Replacements in a minibinder designed against CheX

The target was the chemotaxis protein CheX from Micrococcales, possibly a single domain of it: MTNASPIEAEYLDSIVSTVWESLFGEPTVATPASPAPPDSVRAQVDIRGSWSGSVVVSCTRDVASGLTRDLLALPPDLPPAPDEVRDALGEIANIVAGNVKSLLPDHATLGLPEVHQDGSAEPSGPDTVAATYLATAGNLRVAVTTLEDPR

The starting design was a 90-residue minibinder: SRRERVRELLERVLDIVERDPDDIDEIIDILEALIEATPNPMARRLFRRAREKLREADGDEDLAREGFQLIYKAAFFFRHYYERLYDEER

Folding the sequences together gives this model.
């Protein structure tokens, strides 16, 4: 039994485009994935079921702040609070992961989002599907990584 | 249940926004109940922001429309949370 990725890049692009249109009213442009820079903020949601893996959304702190300000309609001179940024990025990861889950043939469960600002590496494996999405706020990396080995 | 109460309040407020958007006081009353009842943090923050916009509007249709847009965004987060992710009580 293989635990291969449930999606191809075209499906990931469609998911992210749909999510961006819903949240921000804008399209995205997909580009080949770029490595996350040091000190990136990342939000991770794990999926467990007949397929197990992780969905990770990552961007710089400045991009995360801009997305949060836009989502909450904050005044331009009011920086978002750190917990607002964490909640916003985590919820974006939730929504992407929910769309990935909906493509699975069998029931799966999602973990709660975890947001990391310590520069730790995201999960990786041979069945990672990832891209970098260009949006008004800046670049966003989205990756779907299959958990390779239950041991 | 909390989920059913939030769903009912959300359906009520969206119905009023669609059919009788001038009833700002009733929309604000429902938003206050939503802020108290909603467990999703982004939806709760958006309901608070919507309430602030509607309180500020004072007849300004553009500000009221901004408030309604925030309610629609909160509904998106709530439905995703309860319709796709809400298995943890299980």
């Amino acid at each position: 039994m293989t635990n291969a990725s449930p999606i191809e890049a075209e499906y990931l692009d469609s998911i992210v485009s749909t999510v961006w249109e819903s949240l921000f009213g804008e399209p995205t442009v997909a580009t080949p994935a770029s490595p996350a820079p040091p000190d990136s903020v990342r939000a991770q949601v794990d999926i467990r079921g007949s397929w197990s893996g992780s969905v990770v959304v990552s961007c710089t702190r400045d991009v995360a702040s801009g997305l949060t300000r836009d989502l909450l309609a904050l005044p331009p001179d009011l920086p978002p609070a750190p917990d607002e940024v964490r909640d916003a990025l985590g919820e974006i990861a939730n929504i992407v992961a929910g769309n990935v889950k909906s493509l699975l043939p069998d029931h799966a469960t999602l973990g709660l989002p975890e947001v990391h600002q310590d520069g730790s590496a995201e999960p990786s494996g041979p069945d990672t599907v990832a891209a970098t999405y260009l949006a008004t706020a800046g670049n966003l990396r989205v990756a779907v990584t299959t958990l390779e080995d239950p041991r | 249940s909390r989920r059913e109460r939030v769903r009912e309040l959300l359906e009520r407020v969206l119905d009023i926004v669609e059919r009788d958007p001038d009833d700002i006081d009733e929309i604000i009353d429902i938003l206050e109940a939503l802020i108290e009842a909603t467990p999703n943090p982004m939806a709760r923050r958006l309901f608070r922001r919507a309430r602030e916009k509607l309180r500020e509007a004072d007849g300004d249709e553009d500000l009221a429309r901004e408030g309604f847009q925030l309610i629609y965004k909160a509904a998106f987060f709530f439905r995703h949370y309860y319709e796709r992710l809400y298995d943890e009580e299980r």

The site was mostly helical. It combined a hydrophobic surface, including target L23, L71, L72 and I95, with the acidic target residues D83, E84, D87 and E91. The binder approached it mainly through helices 3 and 4. All structures and changes in binding described here were computed, and none was measured. Each round was compared with the reference, the best design up to that point.

Round 1. Against the starting design, M42Q/L46F/R49F was predicted to make a far poorer binder. In helix 3, M42 had nestled among target L71, L72, D87, A88 and E91, L46 had rested on target L72, and R49 had hydrogen-bonded to the backbone of target L72 and A73. The variant could not be placed reliably. Added polarity, added bulk or the lost hydrogen bonds could each have been responsible.

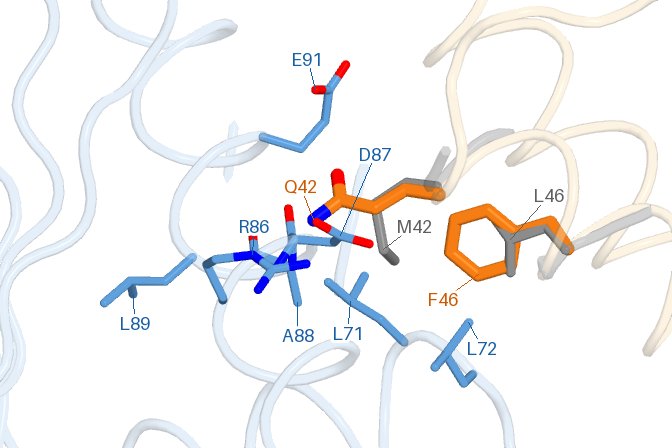
M42Q and L46F near target L71, L72, D87 and E91, with the variant laid onto the earlier pose and old side chains in gray, new ones in orange and target residues in blue. Only one of the repeated predictions is pictured each time, with dashes for its possible hydrogen bonds; some don't hold up in repeat predictions, and the text doesn't count them.

Round 2. K73P seemed unfavorable to predicted binding. The helix 4 lysine had only grazed target L23, D70 and L71, and proline just brushed L23. With so little contact lost, the likelier cost was to the helix itself, since proline cannot donate a backbone hydrogen bond.

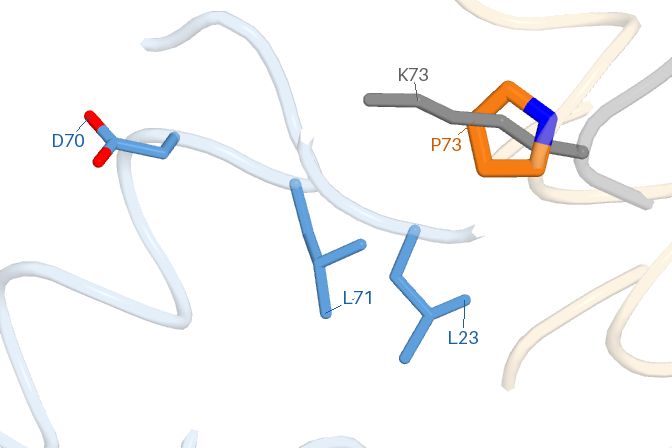
K73P beside target L23, D70 and L71.

Round 3. Predicted affinity for L70I/F77Q/E88I went down. F77 had lain against target L23, L71, E91 and I95, whereas glutamine hardly reached the two leucines. I70 lost the contact with target A73, although binder K73 picked it up, and I88 in the terminal loop found target S102. Removing a ring from a hydrophobic patch was a plausible cause, but was not tested alone.

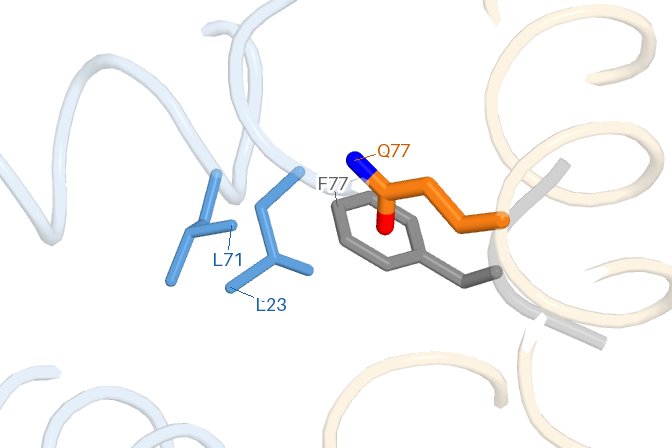
F77Q near target L23 and L71, with the old binder laid onto the new pose.

Round 4. With R45I, the prediction was for much weaker binding. From helix 3, R45 had lain along target L72 and formed salt bridges with target D83, E84 and D87. Isoleucine has neither the reach nor the charge for that, and no dependable pose emerged. This single replacement suggested that the arginine anchored the binder to the acidic patch.

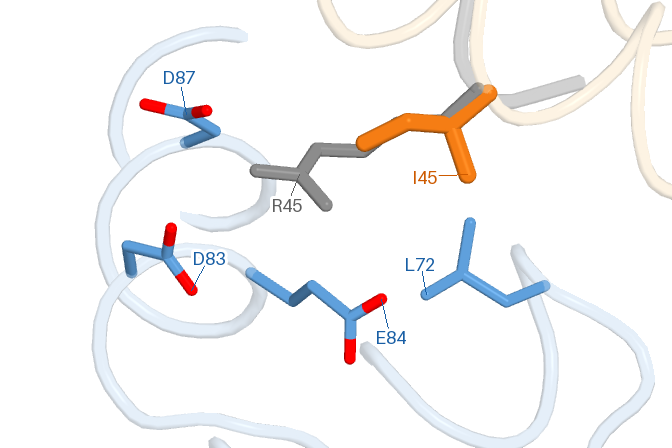
R45I facing target L72, D83, E84 and D87.

Round 5. The H80Q variant probably bound better, going by the prediction. H80 in helix 4 had leaned on target I95, while glutamine made no consistent contact. Binder Y81 gained a hydrogen bond to target S22, so the benefit may have been indirect; the contacts at position 80 did not explain it. H80Q was carried forward.

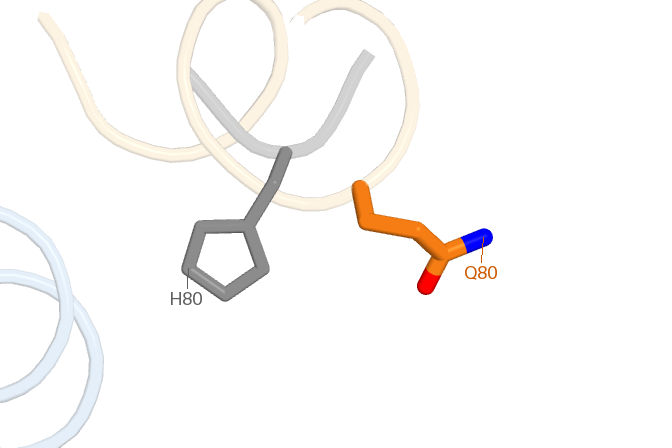
H80Q, with the old binder laid onto the new pose and no target residue near enough to draw.

Round 6. Next came F76W/L85I, which tended to leave predicted binding alone. Both lay in helix 4. F76 had touched target S22; tryptophan hydrogen-bonded to it and also covered target L23 and I95. Position 85 traded target G98 for N94, I95 and L110. Binder R84 gained contacts with target G98 and S102, but Y81 lost its own with target S22 and I95, perhaps cancelling the gains. The pair was not kept.

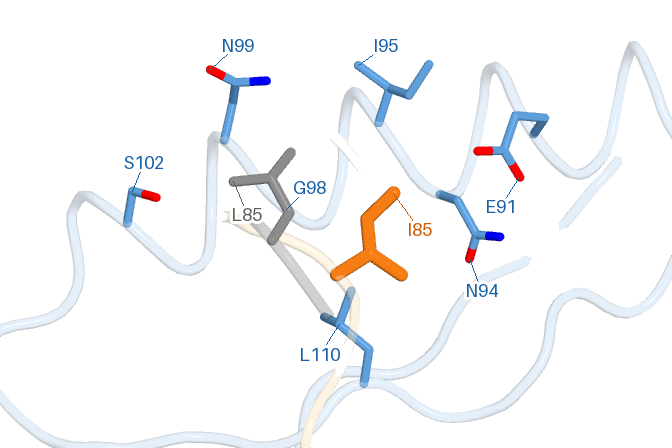
L85I among target N94, I95, G98 and L110.

Round 7. Against the reference, L70F was predicted to give a poorer binder. The ring sat more fully on target A73 than leucine had. Elsewhere, despite some new contacts, binder R49 left target L74 and Y81 left target S22 and I95. The extra bulk may have shifted how the helices sat.

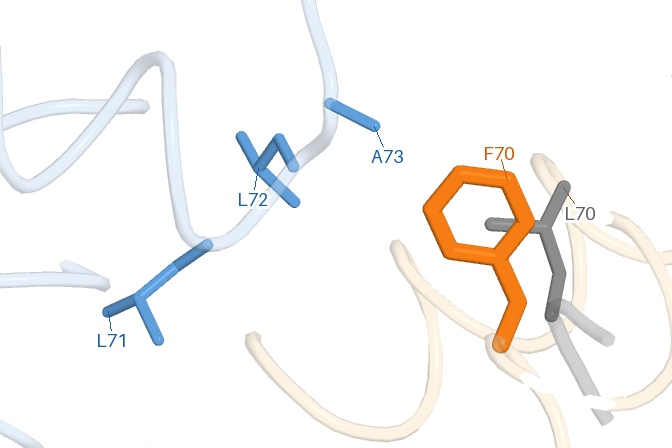
L70F beside target L71, L72 and A73.

Round 8. F76W/F77I/R84H appeared favorable to modelled binding. W76 spread across target V19, S22, L23 and I95 and hydrogen-bonded to S22, a good use of a broad ring bearing an NH. I77 kept target L23 and E91 but gave up I95. Where R84 had made no lasting contact, histidine settled against target G98, hydrogen-bonding to its backbone and making a backbone hydrogen bond with target K101. Glycine's lack of a side chain presumably let the ring come close. Credit could not be divided among the three, and all entered the reference.

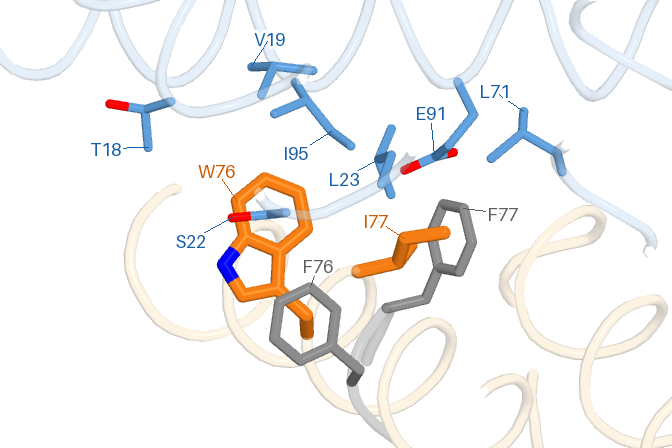
F76W and F77I against target V19, S22, L23, E91 and I95.

Round 9. Predicted affinity for E89Q stayed about the same. The glutamate, in the terminal loop, had no regular partner, and glutamine only skimmed target T109. Charge here seemed to matter little, and the reference stood.

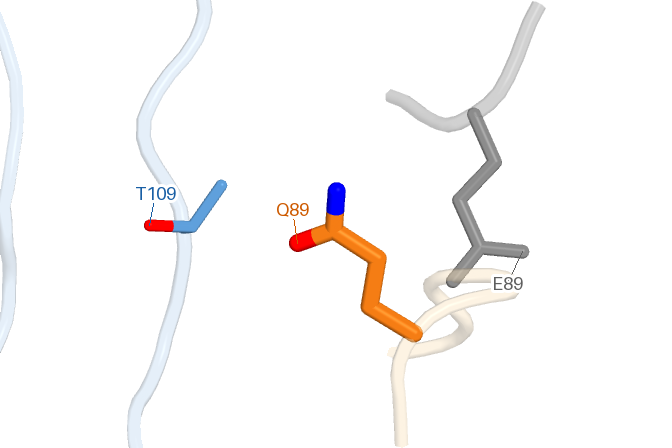
E89Q near target T109, with the old binder laid onto the new pose.

Round 10. For R45L/L46I/W76T, the computed result was much weaker binding. Leucine removed the salt bridges from R45 to target D83 and D87, isoleucine altered the side chain resting on target L72, and threonine replaced the ring covering target V19, S22, L23 and I95. The complex could not be modelled with confidence. Round 4 suggested that losing the arginine might have been enough.

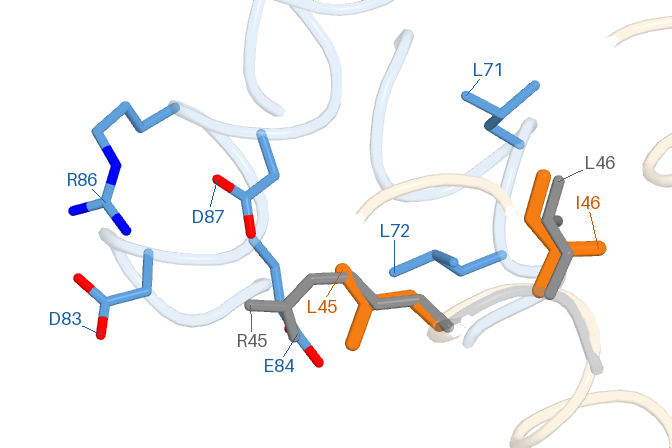
R45L and L46I near target L72, D83, E84 and D87.

Round 11. The K73F variant probably bound far worse, according to the model. In this reference, K73 hydrogen-bonded to the backbone of target L23 and L71 while lying against both. Phenylalanine kept the nonpolar contact but had no donor to offer. Binder W76 also lost target V19 and its bond to S22, and I77 lost target L23. The lysine apparently helped seat this stretch of helix 4.

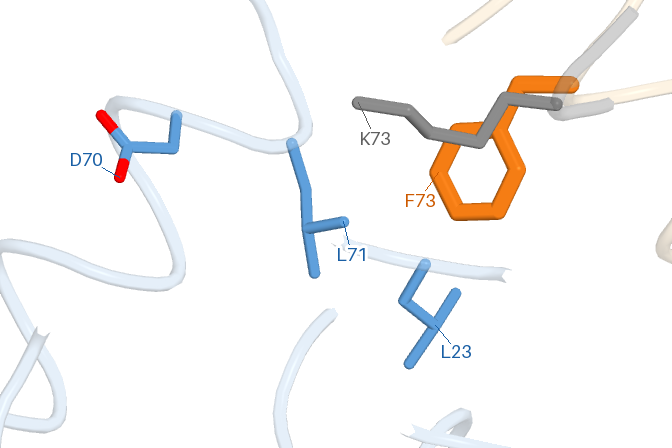
K73F beside target L23, D70 and L71.

Round 12. Then came L70Q, which had little effect on predicted binding. Leucine had rested on target L72 and A73, and glutamine touched them and L71 only lightly. Binder L46 lost target L72, and K73 its bond to target L23, without evident cost. Position 70 thus seemed to tolerate a flexible polar side chain better than a ring. Leucine stayed.

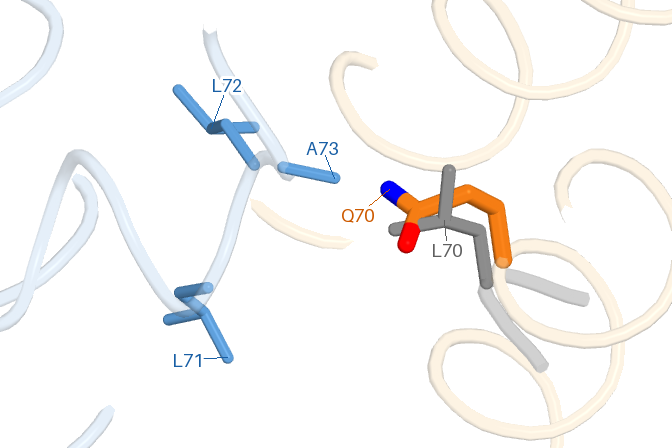
L70Q near target L71, L72 and A73.

Round 13. Against the reference, N40Q/L85I was predicted to produce a better binder. N40, in the loop before helix 3, had hydrogen-bonded to target E91, which glutamine scarcely reached. I85 kept target L110 and added N94, while binder H84 gained a contact and a hydrogen bond with target S102. Closer seating of the end of helix 4 may have helped, but L85I had also been part of the neutral pair in round 6, and neither replacement was tried alone. Both were retained.

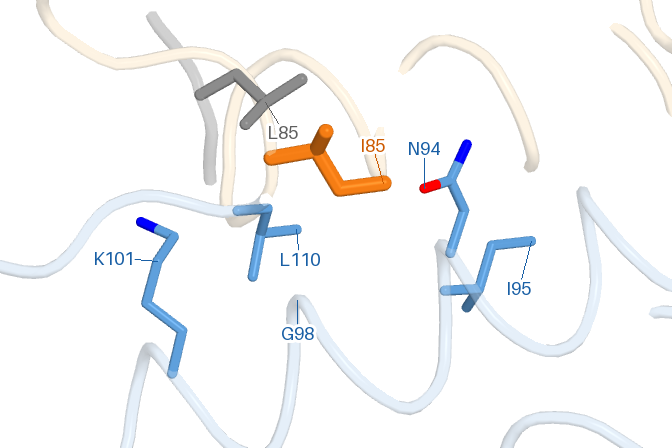
L85I among target N94, I95, G98, K101 and L110.

Round 14. Y81H looked inconsequential for predicted binding. The helix 4 tyrosine had lain against target E91 and hydrogen-bonded to it and to target N94. Histidine preserved the interactions with E91, which suggested that the bond to N94 was dispensable, as was some contact lost between binder H84 and target S102. Tyrosine remained.

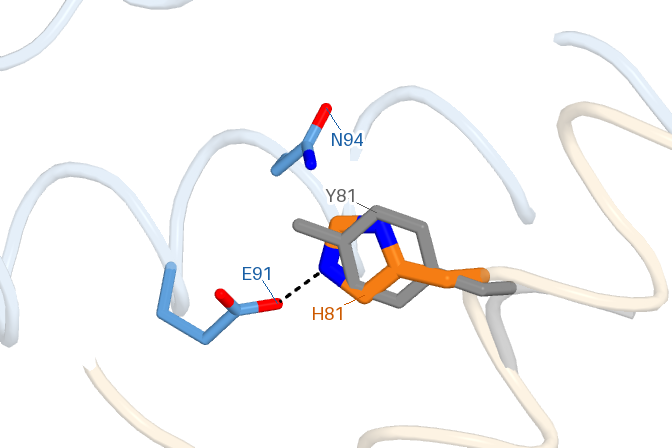
Y81H beside target E91 and N94.

Round 15. Predicted affinity for M42L/L70N/Y86G fell sharply. L42 kept target L72, A88 and E91 but lost L71 and D87. N70 only grazed target A73, and binder K73 lost its bond to the backbone of target L23. Neither residue at loop position 86 held a contact. These modest changes did not account for so large a fall, although asparagine and glycine could have loosened helix 4 and its end.

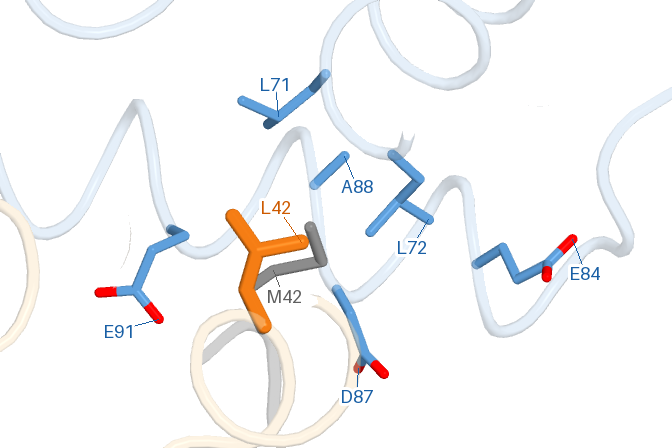
M42L among target L71, L72, D87, A88 and E91.

Round 16. With M42L alone, the prediction was for about the same binding. Leucine again held target L72, A88 and E91 without L71 and D87, and binder I77 gained target I95. A shorter hydrophobic side chain apparently sufficed, which pointed to L70N, Y86G or the combination as the trouble in round 15. Methionine was kept.

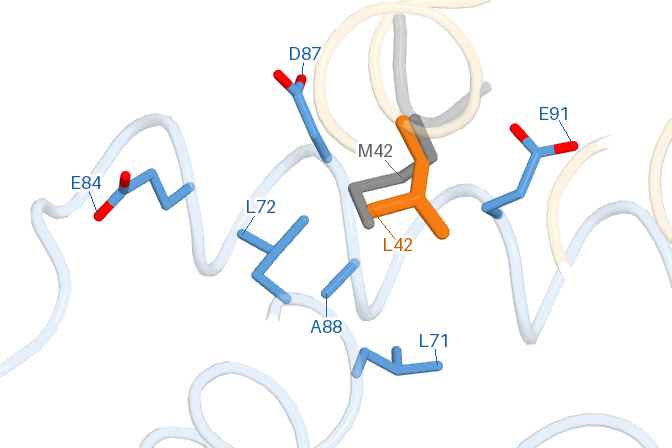
M42L on its own, among target L71, L72, D87, A88 and E91.

Round 17. The K73R/I77K variant probably bound much worse, on the computed evidence. Arginine bonded to the backbone of target D70 in place of L23 and L71. K77 made only glancing contact with target L23 and E91, where isoleucine had sat closely, and binder W76 lost target V19 and its bond to S22. Either the redirected hydrogen bonding or a charge beside the leucines could have done the damage.

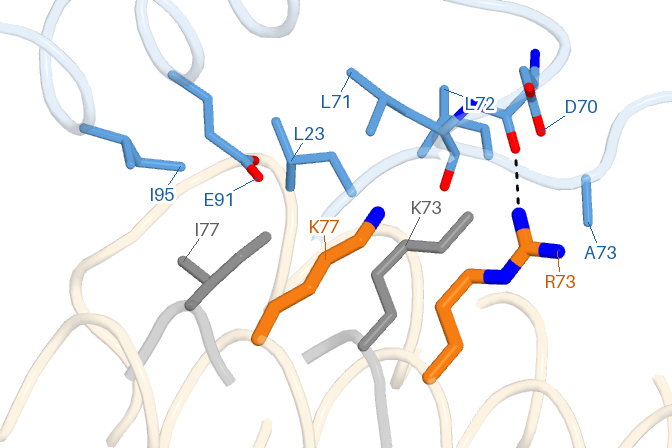
K73R and I77K near target L23, D70, L71 and E91.

Round 18. Consider R90L, which left predicted binding essentially unchanged. Neither side chain at the binder's C-terminus engaged the target consistently, so there was presumably little to gain or lose. It was not adopted.

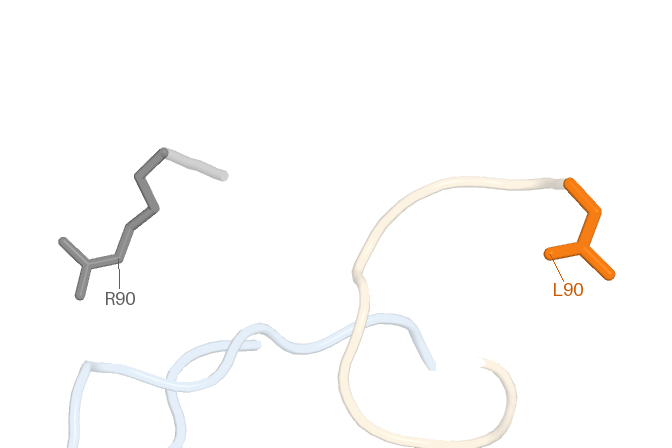
R90L, with the old binder laid onto the new pose and no target residue near enough to draw.

The best design was that of round 13, carrying N40Q/F76W/F77I/H80Q/R84H/L85I: SRRERVRELLERVLDIVERDPDDIDEIIDILEALIEATPQPMARRLFRRAREKLREADGDEDLAREGFQLIYKAAWIFRQYYEHIYDEER

It was predicted to bind far better than the start, with a confidently modelled interface. In that model Q80 touched target I95 and hydrogen-bonded to target N99, and binder D87 hydrogen-bonded to target H107.

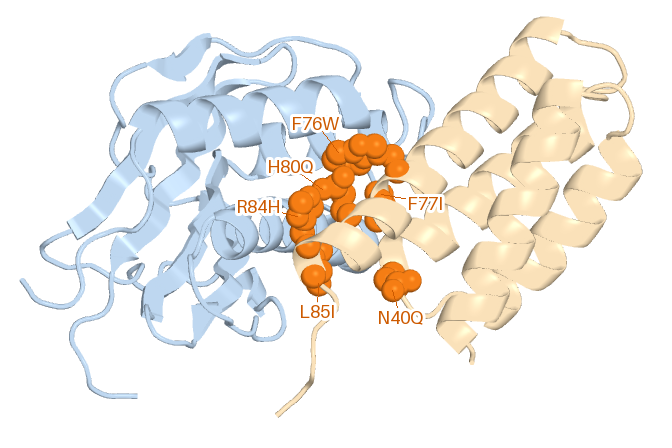
The final complex, with the target in pale blue, the binder in pale orange and side chains that differ from the start as orange spheres.

On helix 3, the predictions favored arginine at 45 against target D83 and D87, and methionine or leucine at 42 against target L72 and A88. L46 and R49 completed the contact around target L72, though neither was tested alone. On helix 4, they favored lysine at 73 to bond with the backbone of target L23 and L71, and glutamine over histidine at 80. As groups, they also favored W76 and a hydrophobic residue at 77 over target L23, with H84 near target G98 and S102, and then I85 against target L110 together with Q40. Tyrosine or histidine at 81 served target E91 about equally, and the replacements at 89 and 90 made little difference.

The predictions argued against an aliphatic residue at 45, proline or phenylalanine at 73, and phenylalanine at 70. Less certainly, because they came only in combinations, they argued against glutamine or lysine at 77 and against pairing N70 with G86.